The target is the nucleoid-associated protein KVU_0418. The site is a largely acidic surface of helices and loops with some exposed hydrophobic side chains, and the binder is an antibody Fv.

Target sequence: MFKGMGGLGDMAKMMKTAQDMQEKMQRLQEDLENTVVEGQSGAGLVRVSVTAKGEIRALSIDPSILVASEKEVVEDLILAAIRDGQSRAAERSAQETRRMADGLGLPPDFKLPF

Starting antibody: VH: QVQLQQPGSELVRPGASVKLSCKASGYNLTDQLEHWVKQRPGQGLEWIGNIYPRRDKINYNEKFKRKATLTVDTSSNTAYMELSSLTSEDSAVYFCTVFALLYWGQGTSVTVSS VL: DVVMTQTPLSLPVSLGDQASISCRSSQSLVDSGGNNYLHWYLQKPGQSPKLLIYKASNRESGVPDRFSGSGSGTDFTLKISRVEAEDLGVYFCSQDLQTSITFGGGTKLEIK

Predicted structure:
């Protein structure tokens, strides 16, 4: 692509392409920070909100199971909901990253630097 | 949808044993405390015990420690209770229940014939 | 074990009446956080028990607001403000503060 670059027009095209990539990368980061997925466990009685960047934002537990005799079960359900939410966040992040890479014309196996 | 499926009735001889089943759907039995409750005709409810397969924990009401044996089959998502040395006092409806006694099976009526 | 004593054993009513059921425990059911581990169930004829009230005063999802629970420590009350035909059956209190769960003896709500 840069073969034969010898004029100001070729340099201007390369600079515009670099600016387009930078803008799309910034958009991706903003989109991932603002995208929330939900993990769950215990037939939906425990729920966790996770951003596509992996930040845990919220935990919700149905109060009917918050009893002393169920303590160990609730602890295990929280961990399971977190694992589910993080898995869904990673899937969503990979999907959005692939969508941006396709828009830039990058090969499917190209790894972005972040 | 959480559901617990139990056979409707069992007829057994005095001195024999019976193994009652409780097939769970809508959740993974491994991840919950599964409880068993006895109800004799014209009498109240008695908690028999519970089993938590994920942590290999079984708790019995002292009254039932030598009467009941709780097991699970995780491949079929089914909990079992075996009652031994049956007498007329064991004639009752036996329920399985889960999620801090929120969801209940329909119960199995056990009749110990004289 | 925690002994749970319910009164009355039988409560005949007319439809539309207010009903009140008492449950007393042999030891306090409140934890260090102020929660009372006392629950109320209704068992209709031929059915399994169904949760009505958890932790003394909280209605389970789908339970009509004519049901209310109150009390703390060792004395608890379930009230039905206007009894309907669907409310007939046996009411049980339970405790699960301890690993060994115990139930009250039941109160049969029936038509006079």
């Amino acid at each position: 692509m840069f073969k034969g670059m010898g004029g100001l027009g070729d340099m201007a095209k390369m600079m515009k392409t670099a600016q387009d990539m930078q803008e799309k990368m910034q958009r991706l980061q903003e989109d991932l920070e603002n995208t929330v997925v939900e993990g769950q466990s215990g037939a939906g009685l425990v729920r966790v909100s996770v951003t596509a960047k992996g930040e845990i934002r919220a935990l919700s537990i149905d109060p009917s199971i918050l009893v002393a005799s169920e303590k160990e079960v609730v602890e295990d359900l929280i961990l399971a909901a977190i694992r589910d939410g993080q898995s869904r966040a990673a899937e969503r992040s990979a999907q959005e990253t692939r969508r941006m890479a396709d828009g830039l014309g990058l090969p499917p196996d190209f790894k972005l630097p972040f | 949808q959480v559901q617990l499926q139990q056979p409707g009735s069992e007829l057994v001889r005095p001195g024999a044993s019976v193994k009652l089943s409780c097939k769970a759907s809508g959740y993974n039995l491994t991840d919950q405390l599964e409880h068993w409750v006895k109800q004799r005709p014209g009498q109240g409810l008695e908690w028999i015990g519970n089993i938590y397969p994920r942590r290999d924990k079984i708790n019995y009401n002292e009254k039932f420690k030598r009467k009941a044996t709780l097991t699970v089959d995780t491949s079929s998502n089914t909990a079992y209770m075996e009652l031994s040395s049956l007498t007329s006092e064991d004639s009752a409806v036996y329920f399985c229940t889960v999620f801090a006694l929120l969801y209940w099976g329909q119960g199995t009526s056990v009749t110990v014939s004289s | 074990d925690v002994v749970m004593t319910q009164t009355p054993l039988s409560l005949p009513v007319s439809l539309g009446d207010q009903a009140s059921i008492s449950c007393r425990s042999s030891q306090s059911l409140v934890d260090s956080g102020g929660n009372n581990y006392l629950h109320w169930y209704l068992q209709k004829p031929g059915q399994s028990p169904k949760l009505l009230i958890y932790k003394a005063s909280n209605r389970e999802s789908g339970v009509p607001d004519r049901f209310s629970g109150s009390g703390s420590g060792t004395d608890f009350t379930l009230k039905i403000s206007r009894v309907e035909a669907e409310d007939l059956g046996v009411y049980f209190c339970s405790q699960d503060l301890q690993t060994s769960i115990t139930f009250g003896g039941g109160t049969k709500l029936e038509i006079k």

All structures and outcomes here are computed, and none has been tested experimentally. Numbering is sequential along each chain. Each candidate is compared with its parent, the best design so far.

The first candidate combines heavy-chain F99T with light-chain Y37L. The phenylalanine rests against the target's Gly42, Leu45 and Ile65, and the tyrosine against Val67. The prediction is essentially unchanged, so the parent stays. Threonine keeps Leu45 and Ile65, while leucine reaches Val67 and Ala68, suggesting that neither ring is essential in this background.

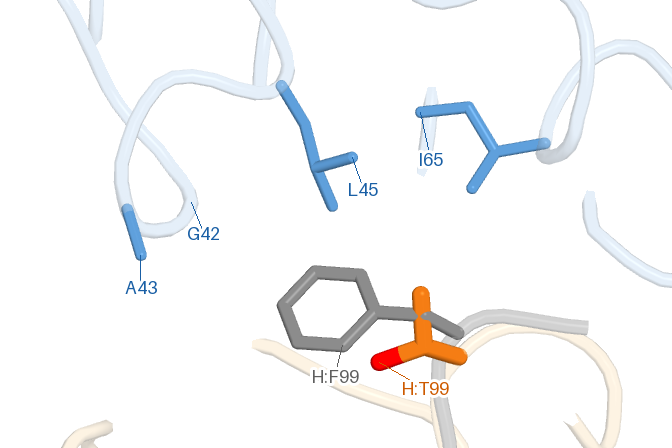
Heavy-chain F99T is shown with the old side chain gray, the new one orange, and target Gly42, Ala43, Leu45 and Ile65 blue. Here and below, any dashes link polar atoms that lie close in one sampled model; the text counts only contacts that most of the models share.

Light-chain Y37R/E60W replaces the tyrosine on target Val67 and a glutamate that grazes Ser64. The result is a predicted loss. The antibody cannot be placed reliably, so no contacts explain it, although charged arginine may be a poor partner for valine.

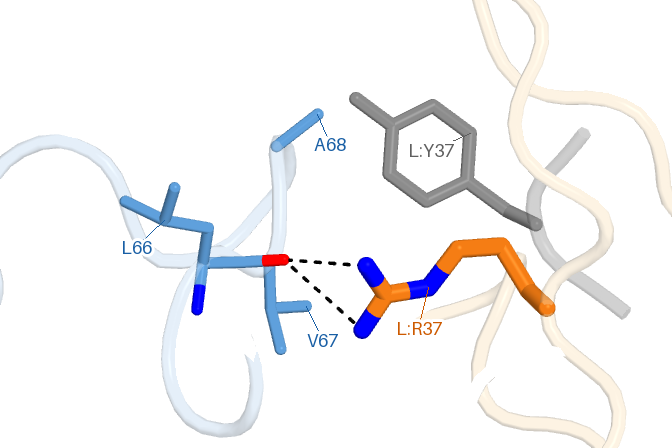
Light-chain Y37R is shown with target Leu66, Val67 and Ala68.

Next, heavy-chain R55A accompanies light-chain H39N. The arginine forms salt bridges with target Glu72, Glu75 and Asp76, while the histidine brushes Val67. The pair is computed to be unfavorable. Its binding geometry is uncertain, but removing a positive charge from that acidic cluster is a plausible cause.

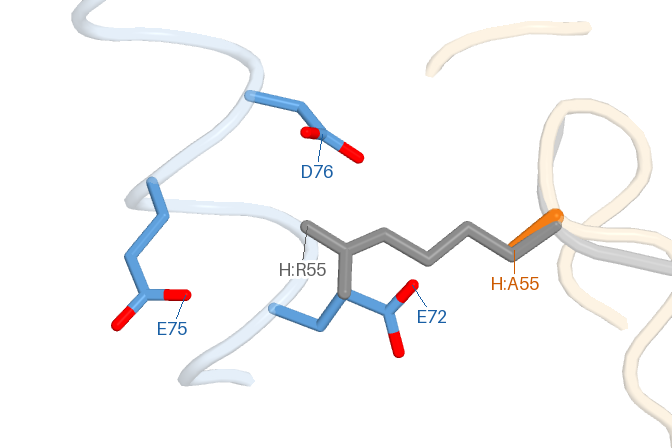
Heavy-chain R55A appears with target Glu72, Glu75 and Asp76.

Heavy-chain L33M/A100L changes two residues lying against target Glu70, with the leucine also touching Val73. A large predicted loss follows. No dependable arrangement emerges, so crowding around Glu70 by the longer side chains is only a guess.

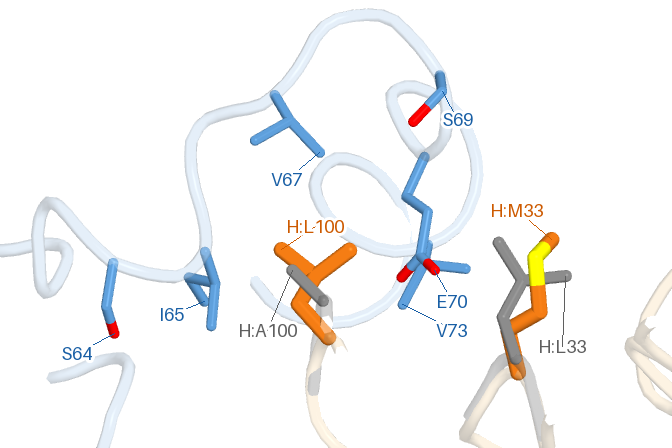
Heavy-chain L33M/A100L is drawn with target residues including Ile65, Glu70 and Val73.

Heavy-chain L33K changes that same leucine, alongside light-chain I101Y, whose isoleucine has no lasting target contact. This gives a predicted gain and becomes the parent. Lysine retains Val73, forms a salt bridge with Glu72 and hydrogen-bonds to the Ser69 backbone. Tyrosine hydrogen-bonds to Ser69 and Glu70, and light-chain Asp96 adds bonds to target Ala68 and Ser69. Both mutations plausibly help by giving this polar stretch partners that aliphatic side chains cannot supply.

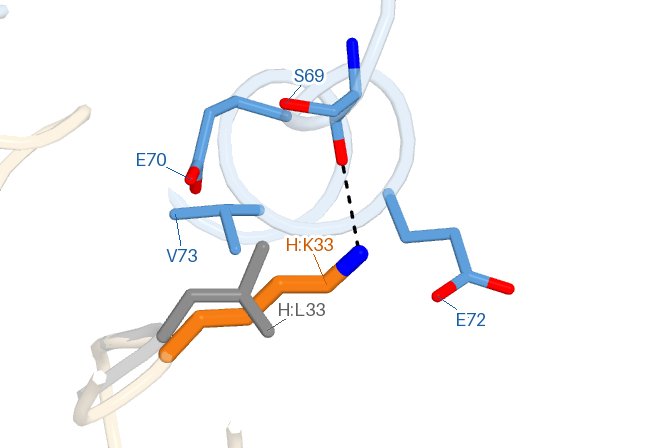
Heavy-chain L33K is shown with target Ser69, Glu70, Glu72 and Val73.

Heavy-chain D31Y/Q32S alters two residues that only skim target Val73 and Leu77, with the glutamine also near Gly42. The candidate is computed to be favorable, and both mutations carry forward. Tyrosine lies against Asp76, serine stays just within reach of Val73, and the heavy-chain Ala100 backbone gains a hydrogen bond to target Glu70, though light-chain Asp96 loses its bonds to the target backbone. Trading a negative charge for a broad ring probably suits this acidic helix.

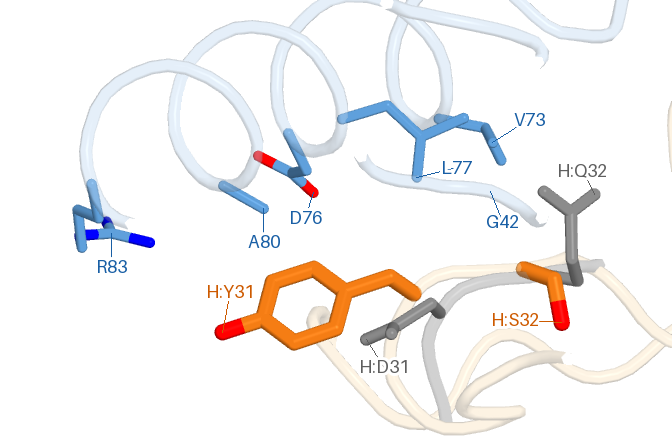
Heavy-chain D31Y/Q32S appears with target residues including Val73, Asp76, Leu77 and Ala80.

Heavy-chain R55A now joins light-chain Y101E, replacing the arginine at the acidic cluster and the tyrosine bonded to target Ser69. The predicted loss is large. Alanine makes no stable contact, glutamate scarcely reaches Ser69, and heavy-chain His35 loses its hydrogen bond to target Glu70. Both mutations make the antibody more negative, a likely mismatch with this surface.

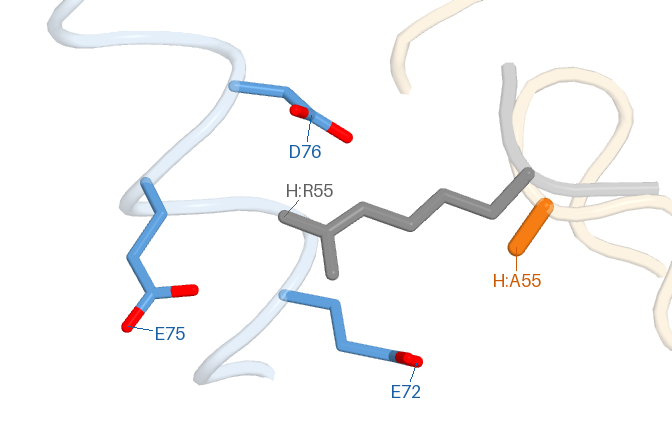
Heavy-chain R55A is drawn beside target Glu72, Glu75 and Asp76.

Heavy-chain L29F and light-chain E60Y replace a leucine with no persistent target contact and a glutamate close to the like-charged target Asp62. The outcome is a predicted gain, making this the parent. Tyrosine hydrogen-bonds to Asp62 and leans on Ser64, plausibly turning repulsion into attraction. Elsewhere, heavy-chain Arg54 gains a salt bridge to target Asp76, while heavy-chain Arg55 loses one to Glu72. The phenylalanine stays off the target, though it could contribute indirectly.

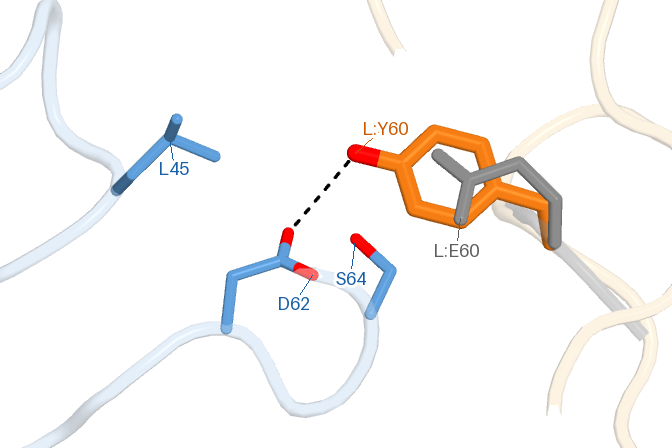
Light-chain E60Y is shown with target Leu45, Asp62 and Ser64.

In heavy-chain G26Y/R54I, the original glycine grazes target Ala43, and the arginine pairs with Asp76 while sitting near the positive Arg83. This is computed to be strongly unfavorable. Tyrosine still only grazes Ala43, and isoleucine hardly meets Asp76. The salt bridge may be worth more than any relief from repulsion, although light-chain Tyr60 also loses its bond to target Asp62.

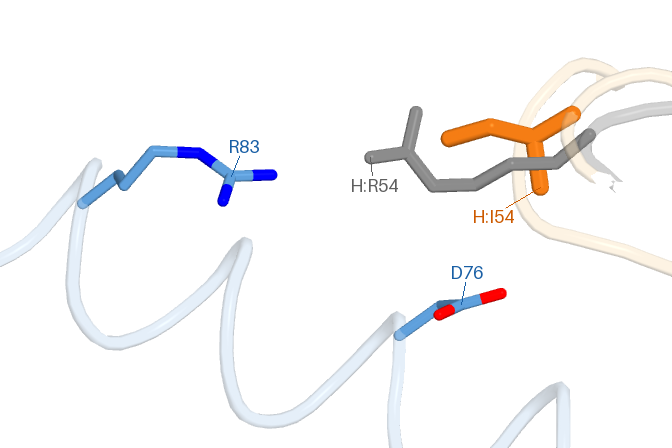
Heavy-chain R54I appears with target Asp76 and Arg83.

Heavy-chain Y31Q/S32R replaces the tyrosine now spanning target Asp76, Leu77 and Ala80, and the serine near Val73. It brings a large predicted loss. Glutamine keeps only Leu77, and arginine finds no acidic partner. Reduced coverage of the helix is a likely cost, which added positive charge does not repay.

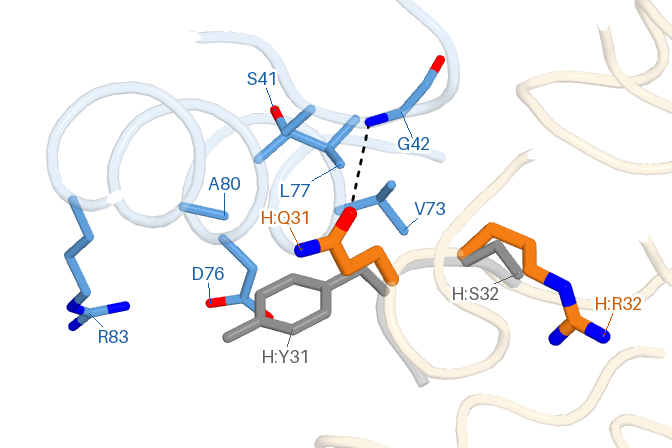
Heavy-chain Y31Q/S32R is drawn with target residues including Val73, Asp76, Leu77 and Ala80.

Heavy-chain Y27W and light-chain Y101E exchange two tyrosines, one brushing target Ala43 and the other bonded to Ser69. The combination is computed to be unfavorable. Tryptophan settles against Gly42 and Ala43, but glutamate gives up the Ser69 bond, and heavy-chain Lys33 and His35 lose their bonds to target Glu72 and Glu70. The extra packing apparently cannot offset the disrupted polar network.

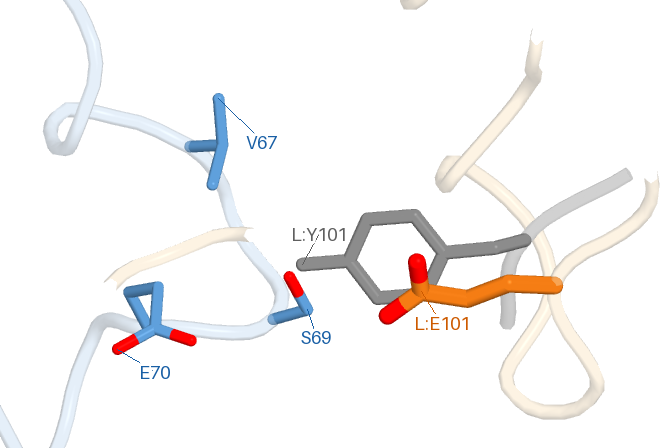
Light-chain Y101E is shown with target Val67, Ser69 and Glu70.

Another candidate pairs heavy-chain Y52T with light-chain Y101F. The first tyrosine covers target Glu72 and Val73 and hydrogen-bonds to Asp76; the second bonds to Ser69. A large loss is predicted. Threonine makes no sustained contact, while phenylalanine touches Ser69 but lacks the hydroxyl to bond with it. Either change could be responsible.

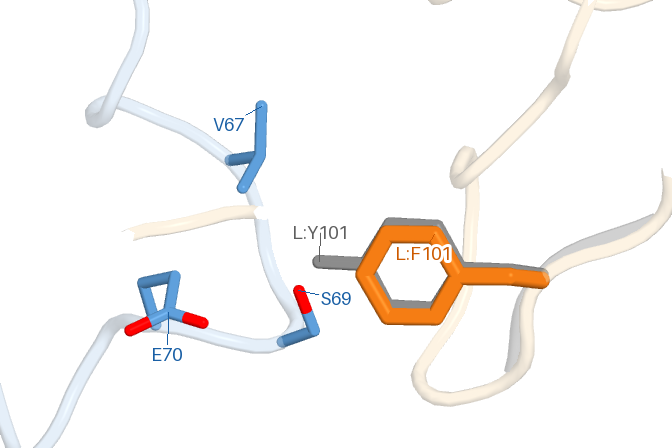
Light-chain Y101F appears with target Val67, Ser69 and Glu70.

Light-chain Y37W/Y60F changes the tyrosine on target Val67 and the one engaging Asp62 and Ser64. This yields a predicted loss. Tryptophan covers Leu66 as well as Val67, and phenylalanine keeps Ser64, but the Asp62 hydrogen bond disappears, as does one from light-chain Lys55 to the target's Pro63 backbone. The missing hydroxyl at light-chain position 60 probably contributes.

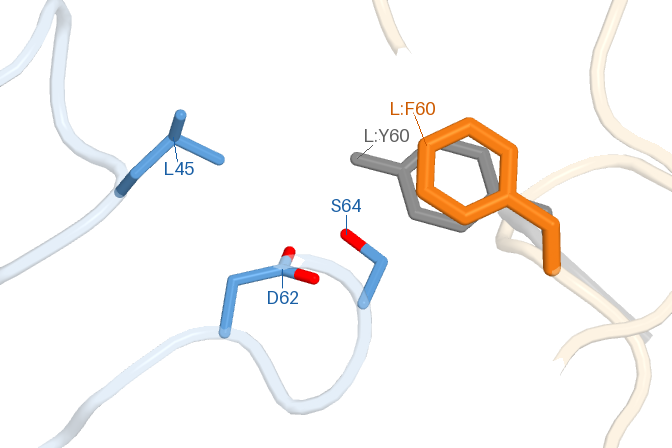
Light-chain Y60F is drawn with target Leu45, Asp62 and Ser64.

Heavy-chain Y31R/R55P replaces the ring on target Asp76, Leu77 and Ala80, and the arginine bridging Glu75 and Asp76. It is computed to be unfavorable. The new arginine forms a salt bridge with Asp76 but gives up Leu77 and approaches the target's Arg83, while proline has no stable contact. Positive charge seems better placed at heavy-chain position 55, and proline may also distort the loop.

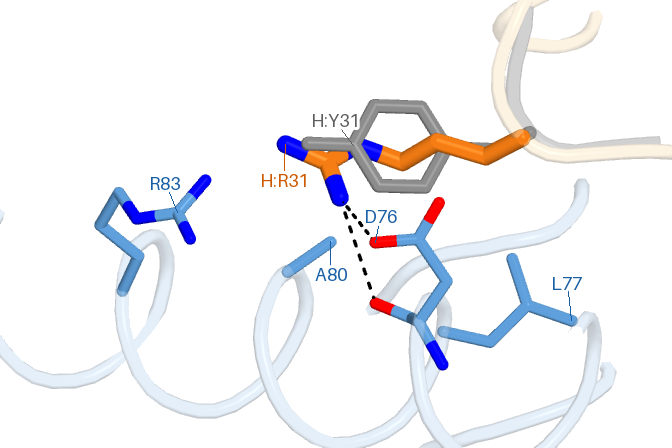
Heavy-chain Y31R is shown with target Asp76, Leu77, Ala80 and Arg83.

Heavy-chain F99I comes with light-chain Y60R. In this parent, the phenylalanine contacts target Gly42, Leu45, Val73 and Leu77, and the tyrosine engages Asp62 and Ser64. The candidate shows a large predicted loss. Isoleucine retains only Leu45, and arginine fails to pair with Asp62 despite its opposite charge. Lost packing at either site may matter, though the earlier tolerance of threonine cautions against blaming F99I alone.

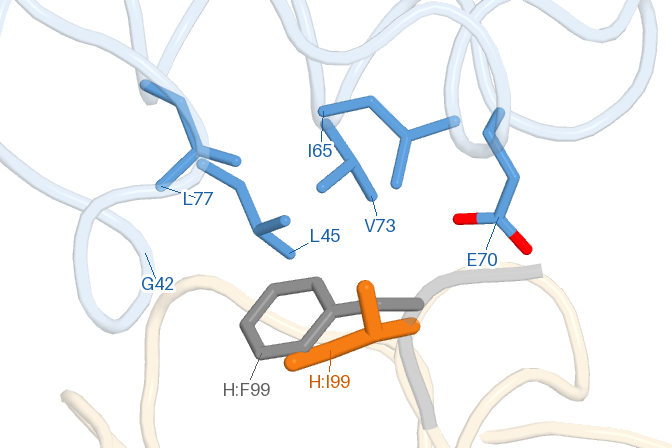
Heavy-chain F99I appears with target residues including Gly42, Leu45, Val73 and Leu77.

Heavy-chain S32I and light-chain Y101K replace the serine skimming target Val73 and the tyrosine resting on and bonded to Ser69. Together they are computed to be strongly unfavorable. Isoleucine reaches Leu77 and lysine preserves a Ser69 hydrogen bond, but the ring's packing is gone, and heavy-chain Phe99 trades target Val73 and Leu77 for Ile65. The bulkier isoleucine may be displacing that phenylalanine.

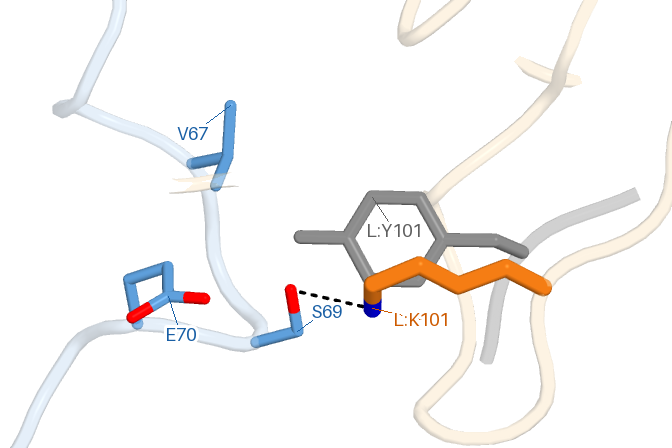
Light-chain Y101K is drawn with target Val67, Ser69 and Glu70.

The best design overall carries heavy-chain L29F/D31Y/Q32S/L33K and light-chain E60Y/I101Y, a large predicted gain over the starting antibody.

Final antibody: VH: QVQLQQPGSELVRPGASVKLSCKASGYNFTYSKEHWVKQRPGQGLEWIGNIYPRRDKINYNEKFKRKATLTVDTSSNTAYMELSSLTSEDSAVYFCTVFALLYWGQGTSVTVSS VL: DVVMTQTPLSLPVSLGDQASISCRSSQSLVDSGGNNYLHWYLQKPGQSPKLLIYKASNRYSGVPDRFSGSGSGTDFTLKISRVEAEDLGVYFCSQDLQTSYTFGGGTKLEIK

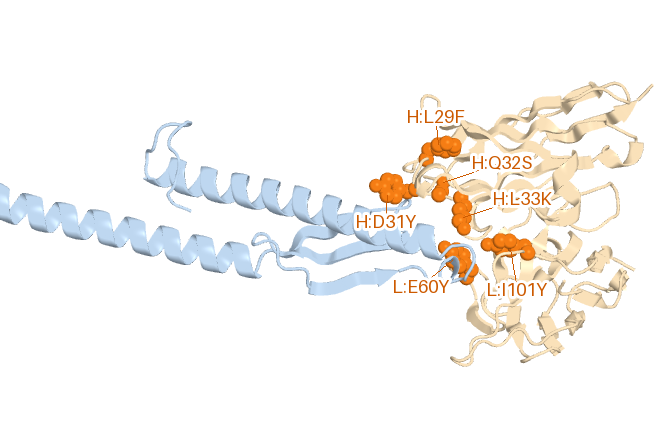
The final complex shows the target in pale blue, the antibody in pale orange and the mutated side chains as orange spheres.

The predictions favor positive side chains placed directly at the target's Glu72, Glu75 and Asp76, supplied by heavy-chain Lys33, Arg54, Arg55 and Lys57. They also favor tyrosines that both pack and hydrogen-bond: heavy-chain Tyr52 bonding to target Asp76, light-chain Tyr60 to target Asp62, and light-chain Tyr101 to target Ser69. Along the target helix bearing Leu77 and Ala80, the preferred combination is a ring at heavy-chain position 31 with a small neighbor at 32. Heavy-chain Phe99 covers the hydrophobic patch around target Leu45, while heavy-chain His35 and Ala100 hold target Glu70.

Because the mutations come in pairs, each positional preference remains an inference. With that limit, the predictions argue against placing acidic residues opposite the target's carboxylates, removing the heavy-chain arginines at 54 and 55, stripping the bonding tyrosines of their hydroxyls, enlarging heavy-chain positions 32 or 100, and adding positive charge where it finds no acidic partner.